# Minibinder variants against the Marinomonas WbuC cupin domain

The target was a cupin fold metalloprotein, the WbuC cupin domain-containing protein from an unclassified Marinomonas.

Target sequence: MKKLDDVLFQELIEKAEQSERKRSHHCFHTEHSDPVQRMCIGLKKGTYVRPHFHGQTNKWEMLLVLKGQMALVVFDQAGNVIEKLSLSPSQPIMGAEFPENTWHSIYPETEDVIILELKPGPFTPAQESDFAAWAPKEGEQGVSEFMAWLESAKLGQRYLAD

Starting binder sequence: HNMTAAERMEQFIEEKREKYREKFVERLKEVKAEEGSYTDEQAEEILRELNSELMSDVANEFGPP

Predicted complex (target, then binder):
Amino acid sequence: MKKLDDVLFQELIEKAEQSERKRSHHCFHTEHSDPVQRMCIGLKKGTYVRPHFHGQTNKWEMLLVLKGQMALVVFDQAGNVIEKLSLSPSQPIMGAEFPENTWHSIYPETEDVIILELKPGPFTPAQESDFAAWAPKEGEQGVSEFMAWLESAKLGQRYLAD
Amino acid sequence: HNMTAAERMEQFIEEKREKYREKFVERLKEVKAEEGSYTDEQAEEILRELNSELMSDVANEFGPP
């Protein structure tokens, strides 16, 4: 039996604090080929999750916020915001599931966030084509400007870098 | 030279192999010290836990798309 408990959550936040990416993963599956990938993720405010999608058939993703508050942002292919949700165990919306070919990003709205993420296997590492061309690469200058825009963005707006 | 993302992931796993071998030996020693011996079931559970930890290392390094 593996528990989702405060011991795990504290470990995730401590690892996220020490990480340059400001997030950390705990996987429950033991193989990349496991038909259901299950992970608990600790995120610190300021972590950058580059807008991305899952392009393979039946590559749904389900997110559930277990601690804190987190934004989920969905884009069309051009980068226009088409959905923006605030997710929390204390909010009316606690999680969401979306199908393959959904451009999305997340960002913490509180200092610490814990989420549960479920997706079908197998695990494949991300390729550049899985990321939005209109969003900066992780580690580029302009990430701070993009994140500031993302946090203030409204439905129908898109990121314009210059 | 351009390695594929899958090739980079496999190389990362290979580099981690010795770390996880050492962890397995250490966790078996801990069980033996606490209980006097260990069973095949206990060894298999330790392997499952370490495999999950390796999956976590991979997720941290390569991230989900």

All structures and binding outcomes here are computational predictions, and none was measured in an experiment.

## A6N/I13V

With A6N/I13V in the binder's first helix, the variant ranked about level with the starting design, which remained the current lead. N6 rested against target P125, which A6 had only grazed, while V13 lost the faint contact of I13 with target H32.

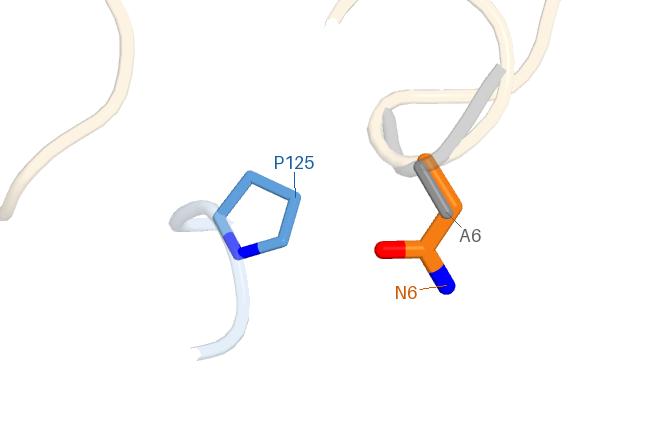
A6N beside target P125, with the old side chain in gray, the new one in orange and target residues in blue. The close-ups each come from a single predicted structure, whose polar contacts are dashed; the text counts only contacts that most of the models share.

## A5V

A5V left the ranking essentially unchanged. Valine lay against target P125 just as alanine had, suggesting that either small nonpolar side chain suited this spot in the first helix. Binder N60 gained packing with target H25, and binder F62 a backbone hydrogen bond with target A126, without evident benefit.

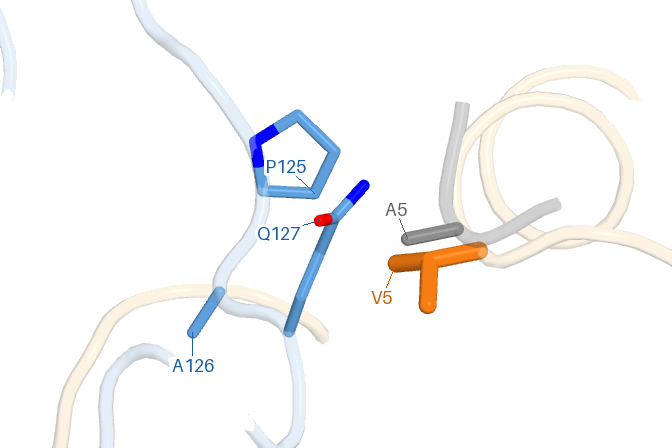
A5V with target P125, A126 and Q127.

## M9N/V58A

The M9N/V58A variant ranked about the same as the current lead. Binder M9 had reached target H32, F123 and P125, whereas N9 kept only P125. In the second helix, A58 merely brushed H32, where V58 had met both H32 and F123. This nonpolar packing apparently could be thinned at little cost.

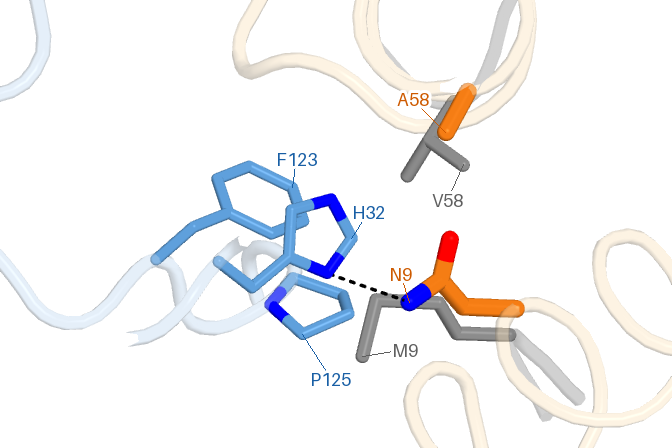
M9N/V58A with target H32, F123 and P125.

## E61Y

E61Y, near the end of the second helix, made no real difference to the rank. Neither glutamate nor tyrosine held a lasting contact with the target. Nearby binder residues gained contacts, including P64 with target H52, while binder S52 lost its hydrogen bond to the backbone of target H29.

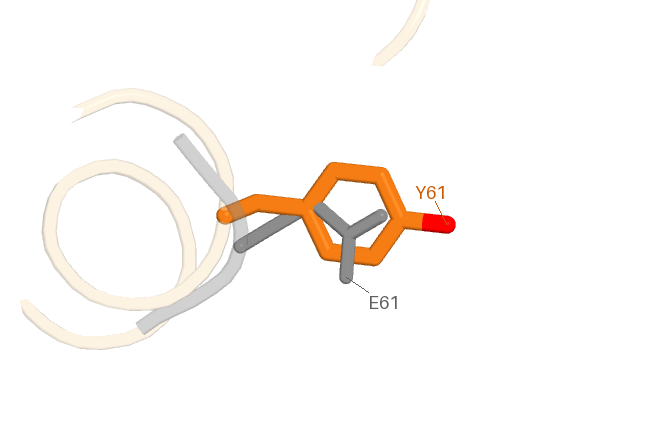
E61Y, with no target residue close enough to be drawn.

## M55L

The ranking held steady with M55L. In the second helix, leucine covered the same target residues as methionine: C27 and the loop from H29 to H32. Either hydrophobic side chain seemed able to fill the site, although binder S52 lost its hydrogen bond to the backbone of target F28.

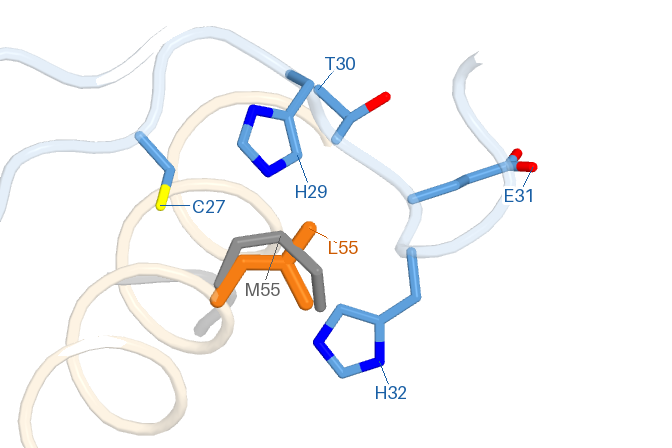
M55L against target C27 and H29 through H32.

## M55R/E61D

M55R/E61D ranked neither higher nor lower, so the starting design was still the current lead. R55 preserved the packing of methionine, probably through its long aliphatic stem, and added a hydrogen bond to the backbone of target T30 and a salt bridge with target E31. D61 only skimmed target R21. The new polar bonds brought the pair no net gain, perhaps because exposed groups must give up water to form them.

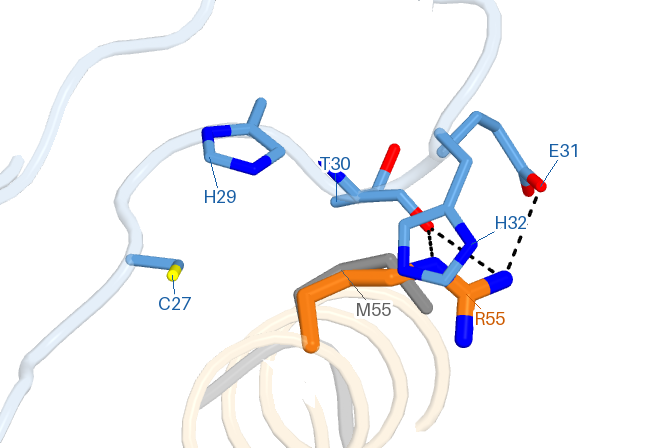
M55R against target C27 and H29 through H32.

## A59M/N60D

A59M/N60D, in the second helix, ranked higher and became the current lead. Binder A59 had touched only target H25, but the longer methionine also reached C27, M39 and F123. D60 retained the hydrogen bonds of asparagine to target R21 and H25, and its negative charge added a salt bridge with target K15. Binder G63 also gained a backbone hydrogen bond to R21, while V58 lost contact with target H32.

Fuller hydrophobic packing and charge pairing were both plausible reasons for the improvement, but neither mutation was tried alone.

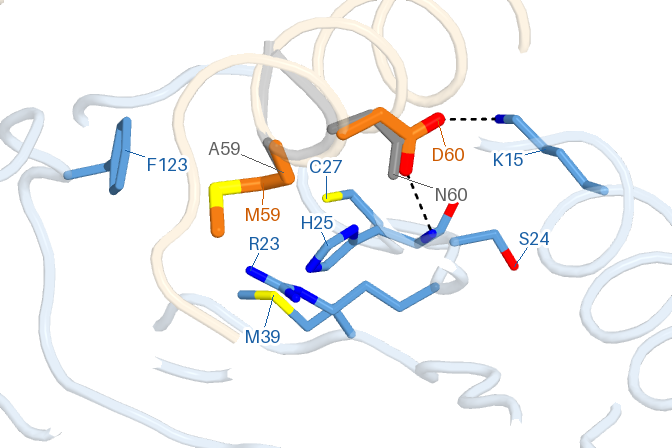
A59M/N60D with target K15, H25, C27, M39 and F123 among the surrounding residues.

## E10L/M55L

Adding E10L/M55L gave a variant that ranked lower than the current lead. Binder position 10 had no stable target contact before or after, and L55 kept the contacts of methionine. Elsewhere, binder V58 and F62 came away from target F123 and S52 lost its bond to the target F28 backbone, although D57 gained a salt bridge with target K15. M55L had been neutral in the starting design, but the background now differed, so the drop could not be assigned to E10L.

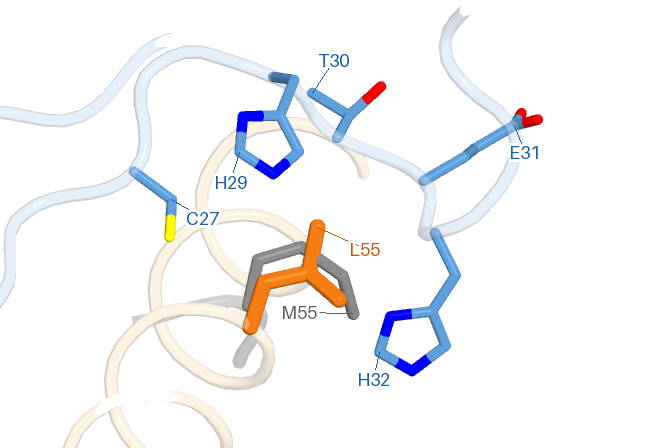
M55L with target C27 and H29 through H32.

## N51Q

N51Q ranked on a par with the current lead. Both amides leaned on target T30 from the second helix, and the extra length of glutamine found no new partner.

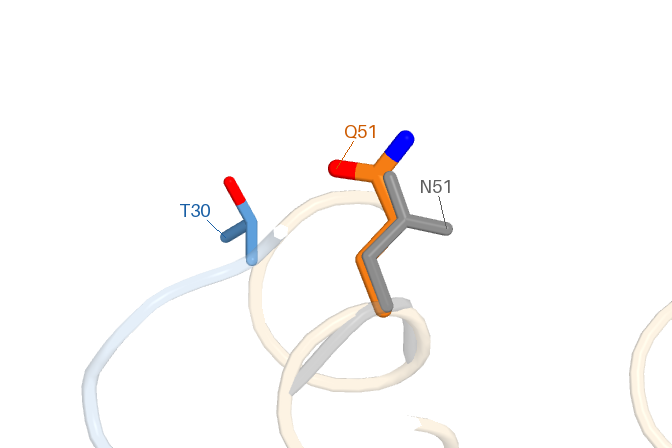
N51Q beside target T30.

## E10Y

There was no appreciable change in rank with E10Y, and it was not carried forward. Tyrosine reached from the first helix to target H32, packing against it and forming a hydrogen bond where glutamate had held no steady contact. As with M9N/V58A, the amount of contact with H32 seemed to matter little.

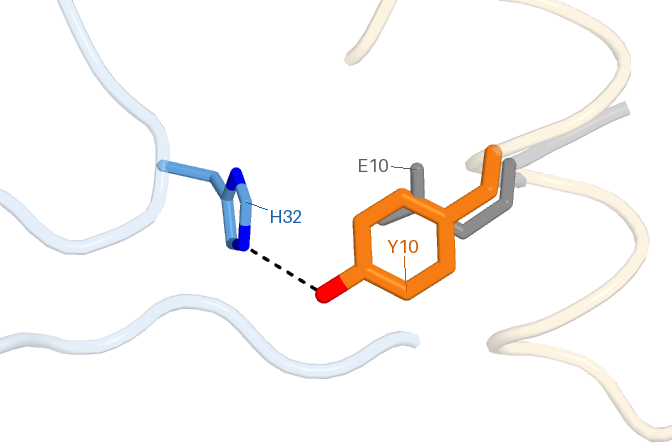
E10Y beside target H32.

## D60Q/E61N

The binder ranked lower with D60Q/E61N. Q60 kept the hydrogen bonds to target R21 and H25 and added one to the R23 backbone, but the neutral amide could not maintain the salt bridge with K15. N61 lost the marginal contact of glutamate with R21. The missing salt bridge was a likely cause, though the pair also removed a negative charge at position 61.

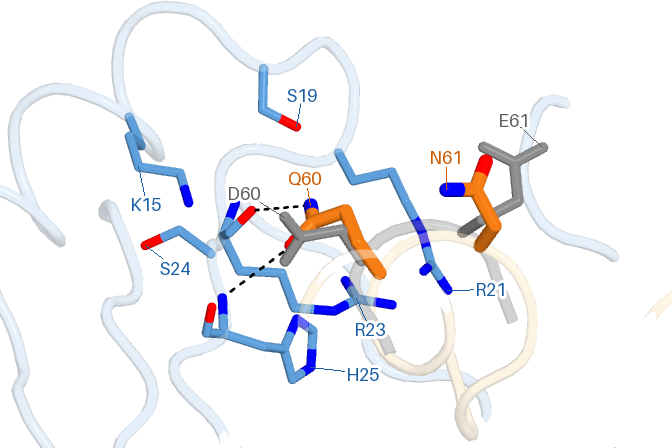
D60Q/E61N with target K15, R21, R23 and H25 among the nearby residues.

## F62E

F62E lowered the ranking. At the end of the second helix, phenylalanine had lain against target F123, whereas glutamate found no steady partner, presumably because a carboxylate suited that aromatic surface poorly. Binder V58 also left F123, and S52 lost its bonds to the backbone of target F28 and H29. New contacts from binder P64 and P65 did not make up the difference.

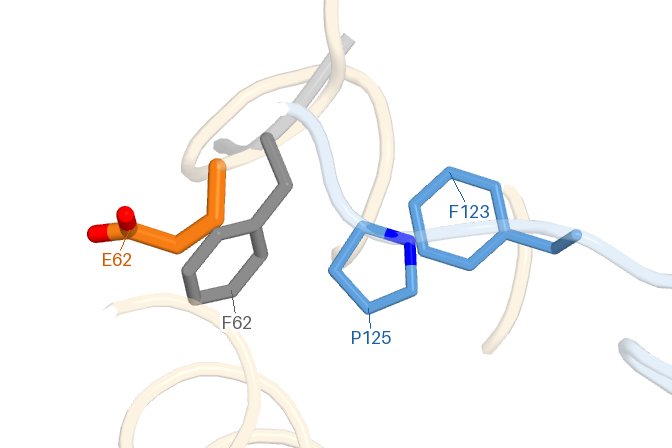
F62E near target F123 and P125.

## E61F

E61F ranked below the current lead. Like glutamate, phenylalanine made only glancing contact with target R21, so local contacts did not explain the result. Farther away, binder S52 lost its bonds to the backbone of target F28 and H29, which may have reflected a shift of the helix.

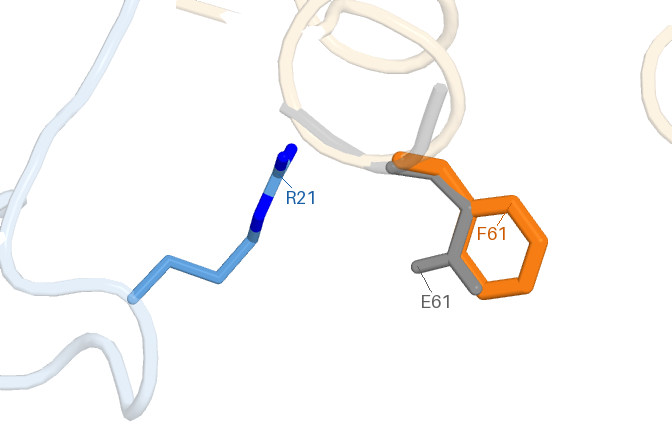
E61F near target R21.

## E61P

The E61P variant ranked far lower. Glutamate had scarcely contacted target R21, and with proline the complex could not be modelled reliably, leaving no contacts to compare. Proline lacks a backbone NH and restricts the chain, so it may have distorted the helix between binder D60 and F62.

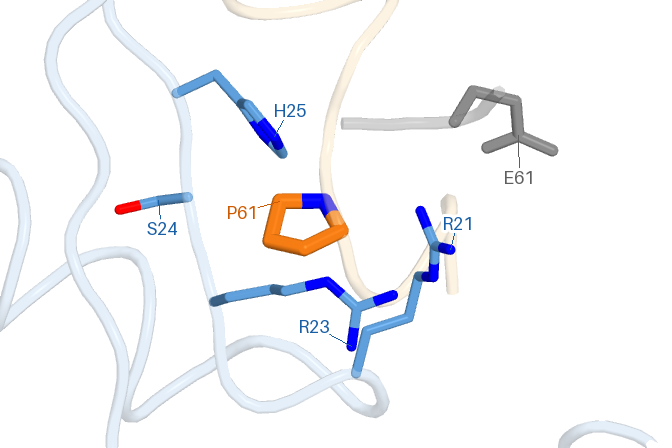
E61P laid onto the earlier design's pose, with target R21, R23, S24 and H25.

## P65I

P65I, at the tip of the binder's C-terminal loop, ranked higher and joined A59M/N60D in the current lead. Isoleucine kept the backbone hydrogen bond that proline had made to target R23 and added packing against target I41, V49 and I106. Its branched hydrophobic side chain probably filled a nonpolar site that the compact proline ring had left open.

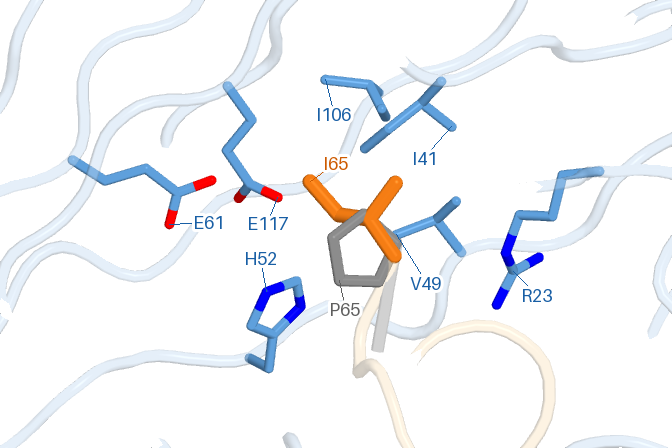
P65I with target R23, I41, V49, H52 and I106 among the surrounding residues.

## M9P/E10D

Against the new lead, M9P/E10D ranked lower. P9 still met target F123 and P125, as methionine had, while D10 lost a slight contact with target H32. The binder's far end rearranged: F62 left F123 and P125, and P64 lost its backbone bond to target R23, although the last three residues made other contacts. Proline and aspartate both favor helices less than the residues they replaced, so a disturbed first helix was a possible cause.

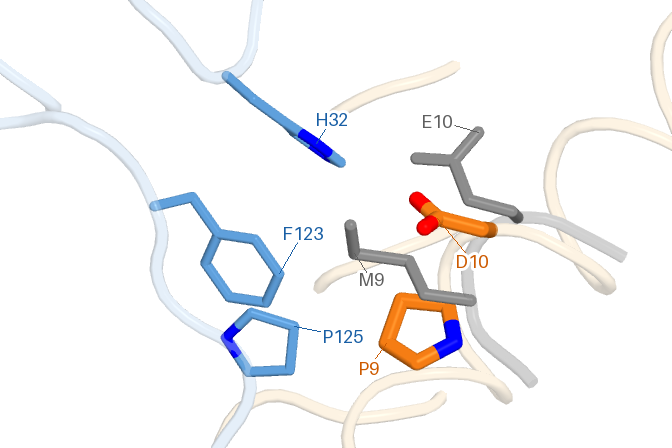
M9P/E10D with target H32, F123 and P125.

## D60I

D60I ranked far below the current lead. Isoleucine kept the backbone bond to target R21 and rested on H25, but lost both the hydrogen bonding to H25 and the salt bridge with K15. In the binder's tail, G63 and P64 lost their bonds to target R21 and R23, and I65 left target I106. Together with the asparagine and glutamine results, this suggested that the site called for hydrogen bonding, ideally with a negative charge.

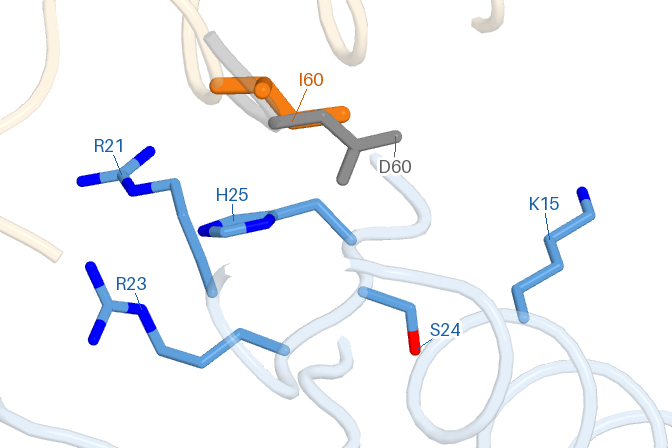
D60I with target K15, R21, R23, S24 and H25.

## S56F/F62E

S56F/F62E ranked much lower and yielded no trustworthy binding pose. In the current lead, binder S56 had hydrogen-bonded to the backbone of target C27, and F62 had covered target F123 and P125. Phenylalanine has no hydroxyl and may have been too bulky so near the target strand. However, F62E had already been unfavorable alone, and S56F was never isolated.

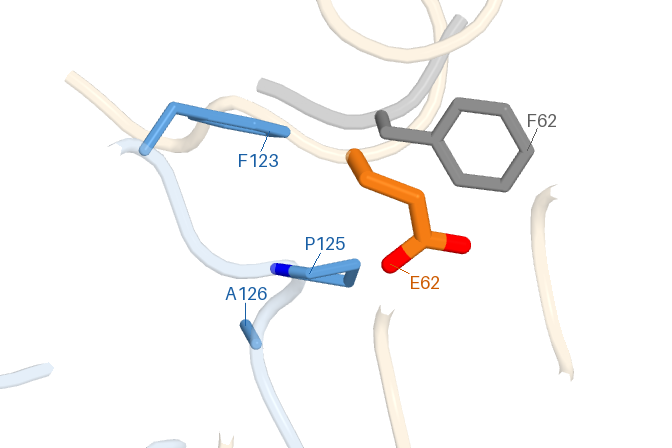
F62E with target F123, P125 and A126.

## Final design

The best design carried A59M/N60D/P65I. It ranked far higher than the starting design, and its interface was predicted with confidence.

Final binder sequence: HNMTAAERMEQFIEEKREKYREKFVERLKEVKAEEGSYTDEQAEEILRELNSELMSDVMDEFGPI

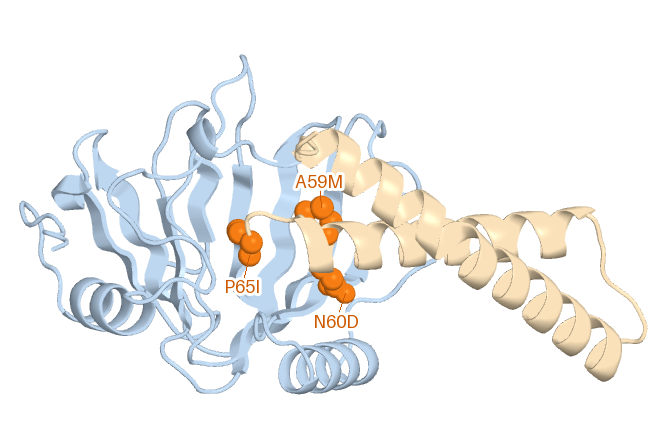
The whole final complex, with the target in pale blue, the binder in pale orange and the side chains that differ from the start as orange spheres.

## What the predictions favored at this target

The modelled interface rested mainly on the binder's second helix and tail. The predictions favored a long hydrophobic residue at 59, reaching target H25, C27, M39 and F123, together with aspartate at 60 to bond with H25 and pair with K15. They also favored phenylalanine at 62 against target F123 and P125, and a branched hydrophobic residue at 65 against target I41, V49 and I106.

Small polar serines at binder 52 and 56 bonded to the target backbone from C27 to H29, though neither was mutated alone. Position 55 accepted methionine, leucine or arginine in the starting design. Changes at 5 and 51, and extra contact with target H32, brought no predicted gain.

The predictions argued against a hydrophobic residue at binder 60, glutamate at 62 and proline at 61, and less directly against proline at 9 or bulk at 56. Glutamate was the safest choice at 61, where mutations could lower the rank even though the side chain hardly met the target.